Student: How does a nanobody grip a surface where greasy side chains, which favor burial, lie among charged ones, which favor water? That is the problem at this largely helical site on the DUF1311 domain-containing protein from Synechococcus sp. HK01-R.

The target is: MRQLLIVGALALVPQPAAAQPARIQCPGATTPQMRYCAAKSWEQSDAQLRQKVGKRLMEQWHEATKALCSYAYAPYKDGTIYPQMVVGCDDRLNRALLKEFRRRASP

The starting nanobody is: QVQLQESGGGLVQAGGSLRLSCAVSGITVSDAIMYWYRQAPGKQRELVAIILTERIKLYADSAKGRFTISRDNTKNTVYLQMDNLKPEDTAVYYCNAFGDTGEYWGQGTQVTVSS

Predicted starting complex, target first:
């Protein structure tokens, strides 16, 4: 009797497709979503800066902004929103610097 | 299907070191916020460390200076290096990912620090 590993037959029965989970829509509605969205915004601004700034200055920029943003938000370090405060600070500084490069390009 | 699998826990003497690993499948670790939590018996789960971005990592005060979170994007794995371990670090350690489709947890790995 050829069996069955047609057990494979269970693998052949279509299961109903699970609805794909909704993707997070930024800026998010909950603390974890807002934190995720803030991190993604920083990644975007960082990528844009790396196109304009050499590696050595970029490393110096990262060290400075990390230190300054941690310093600026230190009173809130024990709060649940502190991670996105720091990332948001870094992101806003990146975008301020990008604005200077745009100004330079259009004197 | 997203899966997080912790490993590297065990029994260690006070002052010793352990390296925890979290192997991830179903999502890319560099696309998610990656966390380590721990829970000691009878206590609430507490945050230990976060990788927010490639450049931005945060630590609980109890972990600062002793623990280091890192990731290896080629292995899709997150690590927690734990140095100068104390009996107070005894807990189940959990890996957590928050990605574009939500939150995922590992099953945890036991760390026991003997005095």
């Amino acid at each position: 009797m050829r069996q069955l590993l047609i057990v494979g037959a269970l693998a052949l029965v279509p299961q109903p497709a699970a609805a794909q989970p909704a993707r997070i829509q930024c800026p998010g509605a909950t603390t974890p979503q807002m934190r995720y969205c803030a991190a993604k915004s920083w990644e975007q601004s960082d990528a844009q800066l790396r196109q304009k700034v050499g590696k050595r200055l970029m490393e110096q920029w990262h060290e400075a902004t990390k230190a300054l943003c941690s310093y600026a938000y230190a009173p809130y370090k024990d709060g649940t929103i502190y991670p996105q405060m720091v990332v948001g600070c870094d992101d806003r500084l990146n975008r301020a610097l990008l604005k200077e490069f745009r100004r330079r390009a259009s004197p | 299907q997203v899966q997080l699998q912790e490993s590297g826990g065990g029994l260690v003497q006070a002052g010793g070191s352990l390296r925890l690993s979290c192997a991830v499948s179903g999502i890319t670790v560099s696309d998610a916020i990656m966390y380590w939590y721990r829970q000691a018996p009878g206590k609430q789960r507490e945050l230990v460390a976060i990788i927010l971005t490639e450049r931005i990592k945060l630590y609980a005060d109890s972990a600062k200076g002793r623990f280091t979170i890192s990731r290896d994007n080629t292995k899709n794995t997150v690590y927690l290096q734990m140095d100068n371990l104390k009996p107070e670090d005894t807990a189940v350690y959990y890996c957590n990912a928050f990605g574009d489709t939500g939150e995922y947890w590992g099953q945890g790995t036991q760390v026991t620090v003997s005095s």

Tutor: It has to match shape and chemistry patch by patch. All structures and binding outcomes here are predicted, not measured. Numbering is sequential along each chain, with no antibody scheme, and mutations are always in the binder.

Student: Take F98W with T101V, in CDR3. Phe98 rests against target Ile24, Pro32, Gln33 and Tyr36, and Thr101 against Pro21 and Arg23.

Tutor: Predicted affinity decreases sharply, and no reliable pose emerges. Tryptophan may be too bulky, but either mutation could be responsible. The starting design remains the current lead, which each variant builds on unless a better one replaces it.

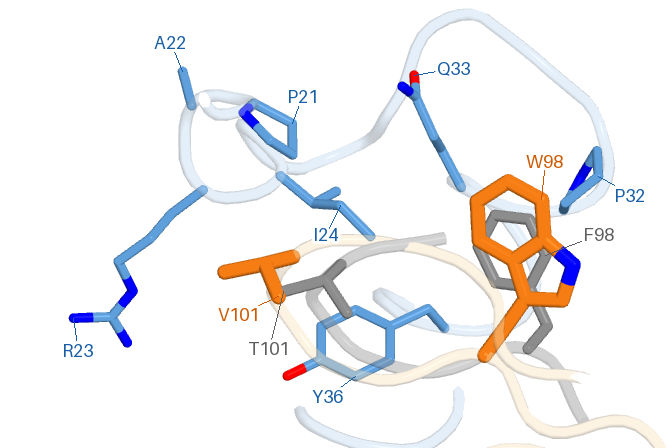
F98W and T101V near target Pro21, Arg23, Ile24 and Tyr36, with old side chains gray, new ones orange and target residues blue. The close-ups each come from a single predicted structure, whose polar contacts are dashed; a bond that most other predictions lack is treated as absent in the text.

Student: What about F98H alone, in that same patch?

Tutor: It is a far poorer predicted binder, also without a dependable pose. Histidine's smaller, more polar ring probably suits target Ile24 and Pro32 less well.

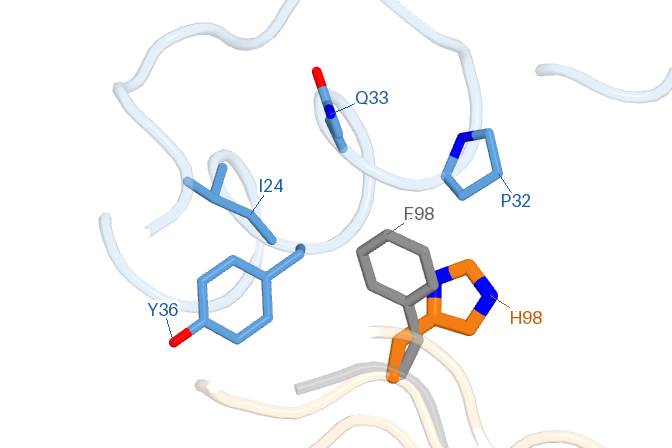
F98H laid onto the earlier pose, beside target Ile24, Pro32, Gln33 and Tyr36.

Student: And I33V with I56F? Ile33 in CDR1 touches target Tyr36, while Ile56 in CDR2 meets Trp42, Val87 and Asp90.

Tutor: Predicted affinity increases, and both mutations enter the current lead. Val33 touches target Arg35 and Tyr36, and Phe56 covers Tyr82, Pro83, Val86 and Val87. That nonpolar patch plausibly welcomes a ring, though neither mutation is isolated. Binder Arg71 also gains a salt bridge to target Glu43, while binder Asp61 loses one to Lys77.

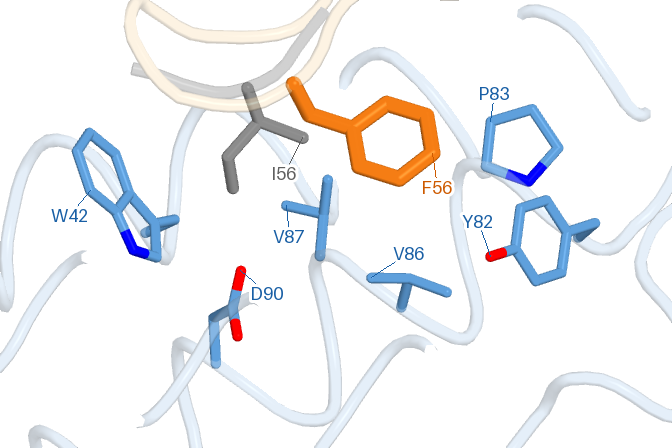
I56F among target Trp42, Tyr82, Pro83, Val86 and Val87.

Student: What does R55S do? Arg55 in CDR2 lies against target Trp42 and His62 and pairs with Glu63.

Tutor: The variant is inferior by the score. Serine keeps Trp42 and a backbone hydrogen bond to target Lys66 but loses His62 and Glu63, presumably for lack of reach.

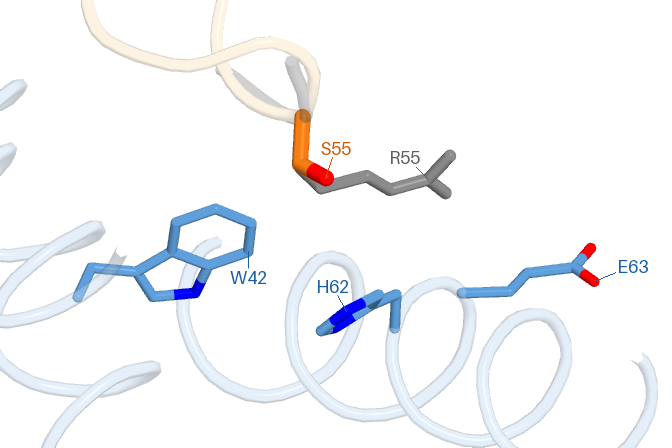
R55S beside target Trp42, His62 and Glu63.

Student: Suppose it is R55W, together with D31S in CDR1, where Asp31 forms a salt bridge with target Lys40?

Tutor: That is a better predicted binder and becomes the current lead. Trp55 spreads over target Trp42, Glu59, His62 and Glu63, while Ser31 only grazes Tyr36. The broad indole may repay the lost salt bridges, although Ser31 could contribute too.

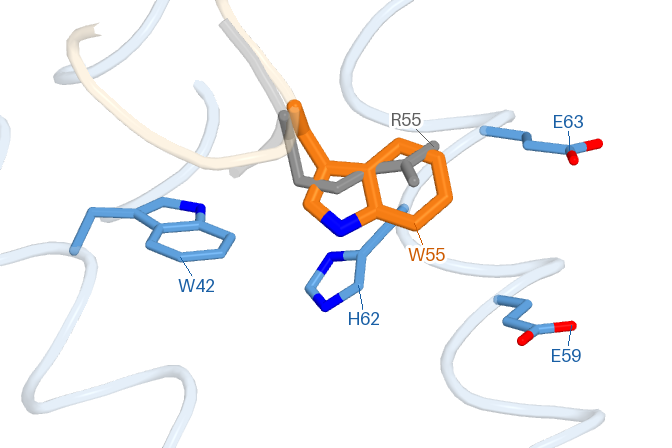
R55W beside target Trp42, Glu59, His62 and Glu63.

Student: How about V33I with G99S? Val33 contacts target Arg35 and Tyr36, and Gly99 in CDR3 brushes Ile24 and Tyr36.

Tutor: Predicted affinity decreases greatly. Both positions keep their partners, so their own contacts don't explain it. Elsewhere, binder Asp100 loses its backbone hydrogen bond to target Ile24, and binder Arg71 its salt bridge, perhaps because the loops shift.

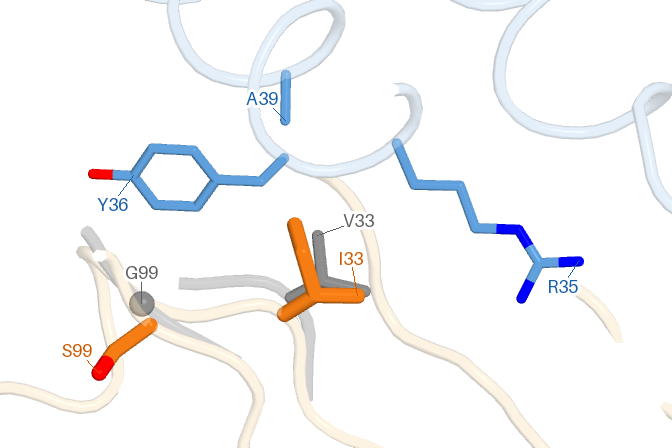
V33I and G99S with target Arg35, Tyr36 and Ala39.

Student: Consider F56G with D100E. Phe56 covers the target patch around Pro83 and Val86. Asp100, besides its backbone bond, pairs with target Arg23 and touches Tyr36.

Tutor: This is a poorer predicted binder. Gly56 merely skims Val87, while Glu100 keeps the salt bridge and backbone bond but leaves Tyr36. Losing the ring seems the likelier cause, though the effects aren't separated.

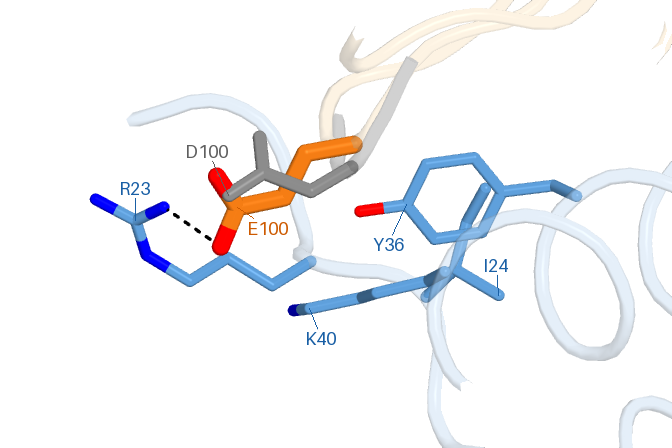
D100E near target Arg23, Ile24, Tyr36 and Lys40.

Student: What of V33Y with F56L, changing the valine by target Arg35 and Tyr36 and that same ring?

Tutor: It is far inferior by the score and cannot be placed with confidence. Tyrosine might crowd the target helix, or leucine might cover its patch less well.

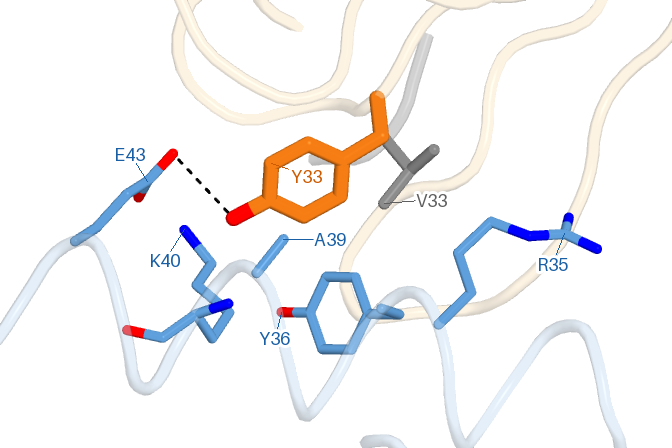
V33Y near target Arg35, Tyr36, Ala39 and Lys40.

Student: And L52S? Leu52 in CDR2 nestles against target Arg35, Pro83 and Val87.

Tutor: Predicted affinity decreases steeply, leaving no trustworthy pose. As a lone mutation, it suggests that leucine supplies hydrophobic packing that a small hydroxyl side chain cannot.

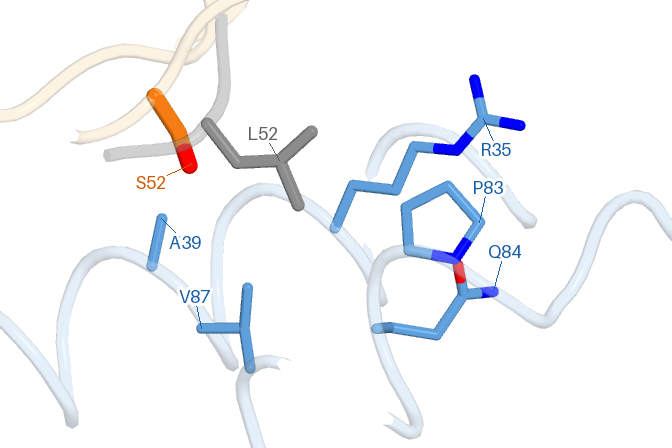
L52S laid onto the earlier pose, beside target Arg35, Pro83 and Val87.

Student: What happens with D100Y, at the aspartate that pairs with target Arg23 and touches Tyr36?

Tutor: The result is a poorer predicted binder. Tyr100 keeps the backbone bond to Ile24 and hydrogen-bonds to Arg23, but the salt bridge and Tyr36 contact disappear. Negative charge appears useful here.

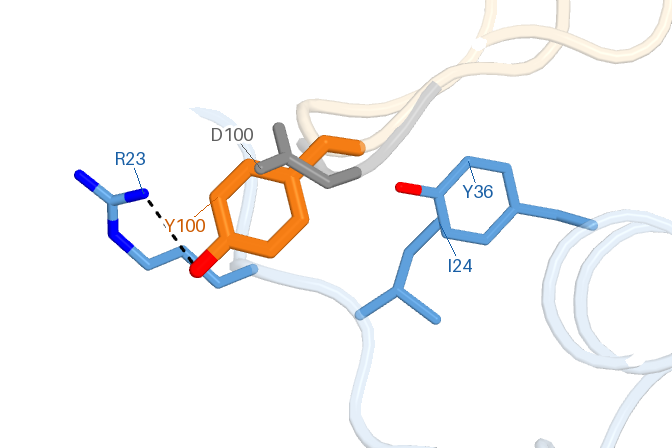
D100Y beside target Arg23, Ile24 and Tyr36.

Student: How does D100G fare alongside T53S? Thr53 in CDR2 meets target Ala39, Trp42 and Val87.

Tutor: By the score, it is markedly inferior. Ser53 retains only Trp42, and Gly100 only the backbone bond. Losing threonine's methyl group and aspartate's charge could both matter.

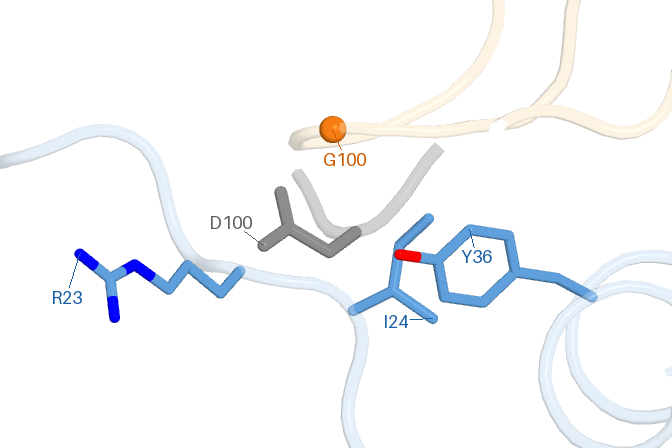
D100G beside target Arg23, Ile24 and Tyr36.

Student: Then L52D with T53N, where the old residues together span target Arg35, Ala39, Trp42, Pro83 and Val87?

Tutor: Predicted affinity decreases heavily, and the binding position is uncertain. Burying a carboxylate and an amide on this mostly nonpolar surface would likely cost hydration with little return, even near Arg35.

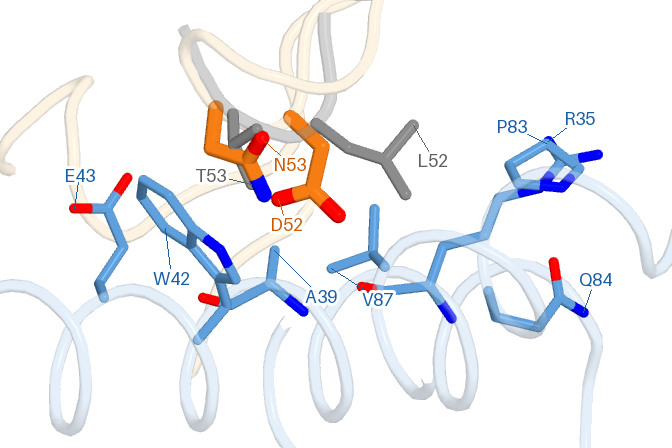
L52D and T53N laid onto the earlier pose, near target Arg35, Ala39, Trp42, Pro83 and Val87.

Student: What about F98L with D100E, changing the ring by target Ile24, Pro32, Gln33 and Tyr36 and the acid by Arg23?

Tutor: It is a much poorer predicted binder. Leu98 reaches only Pro32, whereas Glu100 preserves aspartate's partners. That points toward the missing ring, without isolating it.

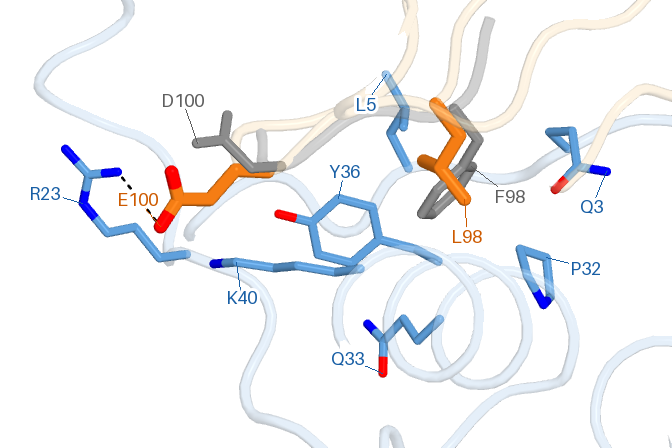
F98L and D100E near target Arg23, Pro32, Gln33 and Tyr36.

Student: And L58F? Leu58 in CDR2 makes only glancing contact with target Pro83.

Tutor: This variant is superior by the score and becomes the current lead. Phe58 lies on target Tyr82, Pro83 and Val86, while binder Phe56 trades Tyr82 and Pro83 for Trp42 and Lys66. The two rings seem to cover more surface by sharing it.

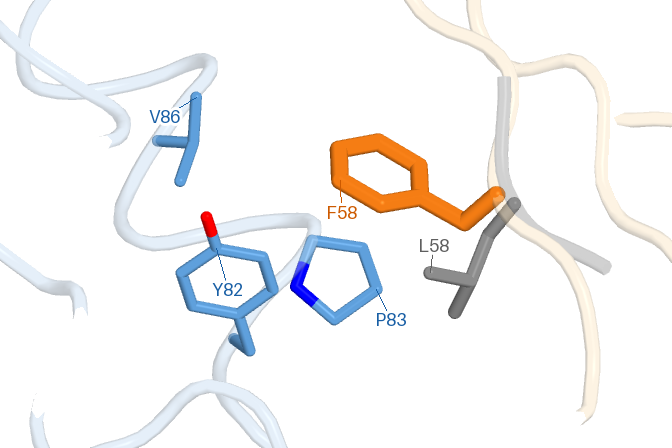
L58F beside target Tyr82, Pro83 and Val86.

Student: What does Y35Q do? Tyr35 in CDR1 hydrogen-bonds to target Arg35 and leans against it.

Tutor: Predicted affinity decreases. Glutamine hardly reaches the arginine, suggesting that a polar group needs tyrosine's length and flat face to serve here.

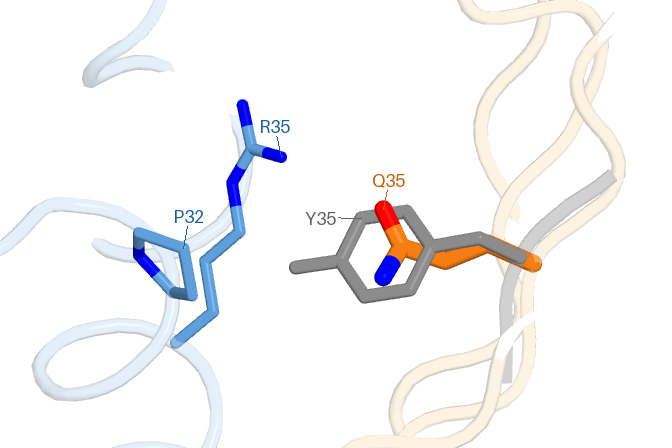
Y35Q beside target Pro32 and Arg35.

Student: Consider W55V with F58L. Trp55 now touches target Trp42, Glu59 and His62, and Phe58 covers Tyr82, Pro83 and Val86.

Tutor: That is far inferior by the score. Val55 loses Glu59, and Leu58 again just brushes Pro83. Undoing the gain at position 58 probably explains part of it, and the smaller valine may add to the cost.

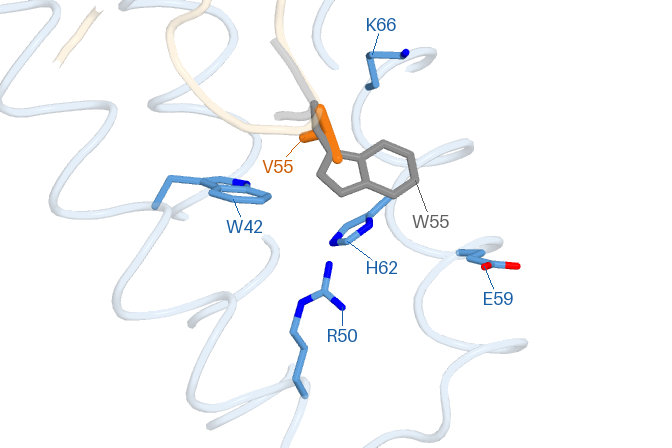
W55V near target Trp42, Glu59 and His62.

Student: How about T53P? Thr53 now sits against target Ala39, Trp42 and Glu43.

Tutor: There is a large decrease in predicted affinity. Pro53 loses Trp42, and binder Phe56 comes away from Trp42, Lys66 and Val87. Proline restricts the backbone and lacks an amide hydrogen, so it may reshape CDR2.

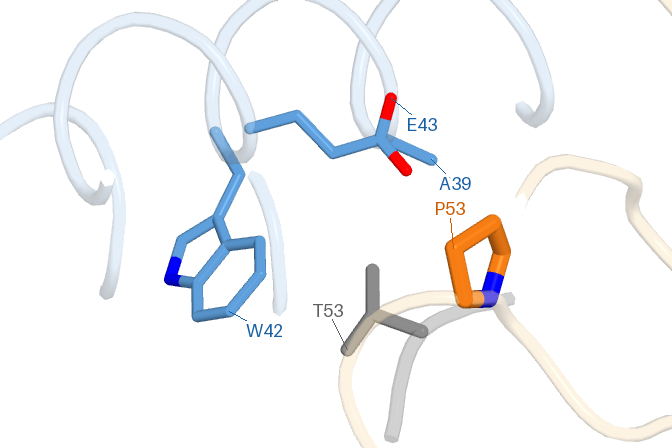
T53P beside target Ala39, Trp42 and Glu43.

Student: And F98D, at the ring among target Ile24, Pro32, Gln33 and Tyr36?

Tutor: It is a far poorer predicted binder. Asp98 touches only Pro32, and binder Asp100 loses its backbone bond to Ile24. A short, charged side chain probably neither fills this patch nor steadies the loop.

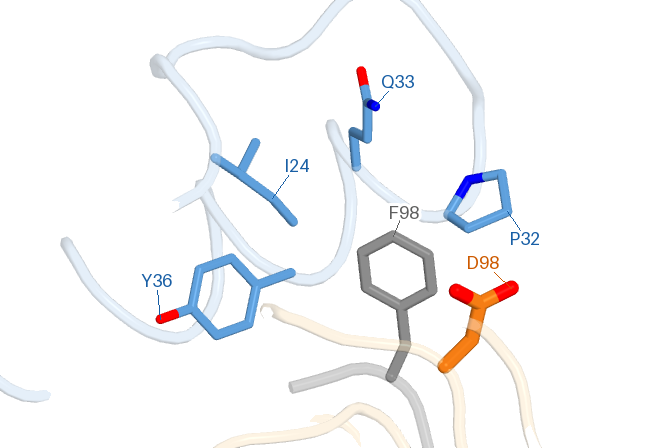
F98D among target Ile24, Pro32, Gln33 and Tyr36.

Student: What of W55H with F56P? Trp55 meets target Trp42, Glu59 and His62, and Phe56 meets Trp42, Lys66, Val86, Val87 and Asp90.

Tutor: Predicted affinity decreases sharply. His55 keeps only His62, and Pro56 only Lys66 and Val86. Neither reaches Trp42, so lost packing is a likely cause, possibly with backbone strain from proline.

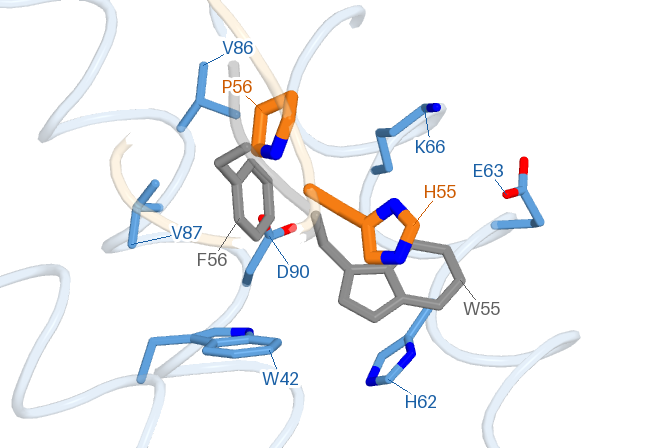
W55H and F56P near target Trp42, His62, Lys66, Val86 and Val87.

Student: Which design comes out best overall?

Tutor: The one carrying D31S, I33V, R55W, I56F and L58F, a far better predicted binder than the start.

Its sequence is: QVQLQESGGGLVQAGGSLRLSCAVSGITVSSAVMYWYRQAPGKQRELVAIILTEWFKFYADSAKGRFTISRDNTKNTVYLQMDNLKPEDTAVYYCNAFGDTGEYWGQGTQVTVSS

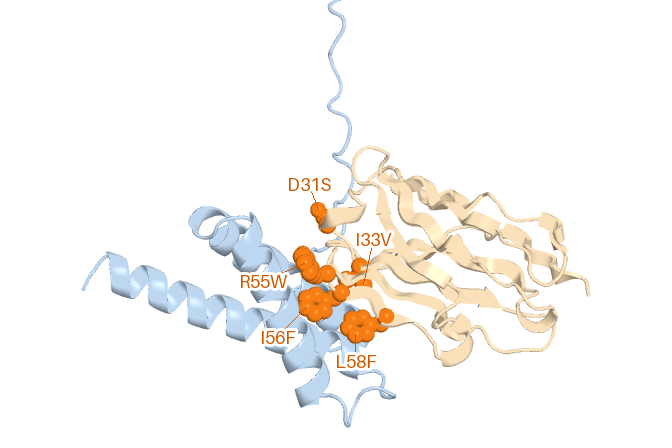
The final complex, with the target pale blue, the binder pale orange and side chains that differ from the start as orange spheres.

Student: So what does this target want from a binder?

Tutor: The predictions favor a broad aromatic face on CDR2: Trp55 by target Trp42 and His62, Phe56 by Trp42, Val86 and Val87, and Phe58 on Tyr82 and Pro83. Only the gain from Phe58 is shown in isolation. Beside them, they favor hydrophobic Leu52 and compact Thr53.

In CDR3 they favor Phe98 against target Ile24, Pro32 and Tyr36, since every variant replacing it scores far lower, and Asp100, with its charge by target Arg23 and its backbone bonded to Ile24. In CDR1 they favor Tyr35 against target Arg35 and, less certainly, a small valine at position 33.

They disfavor polar replacements at binder positions 52 and 98, proline within this stretch of CDR2, and trimming its aromatic side chains.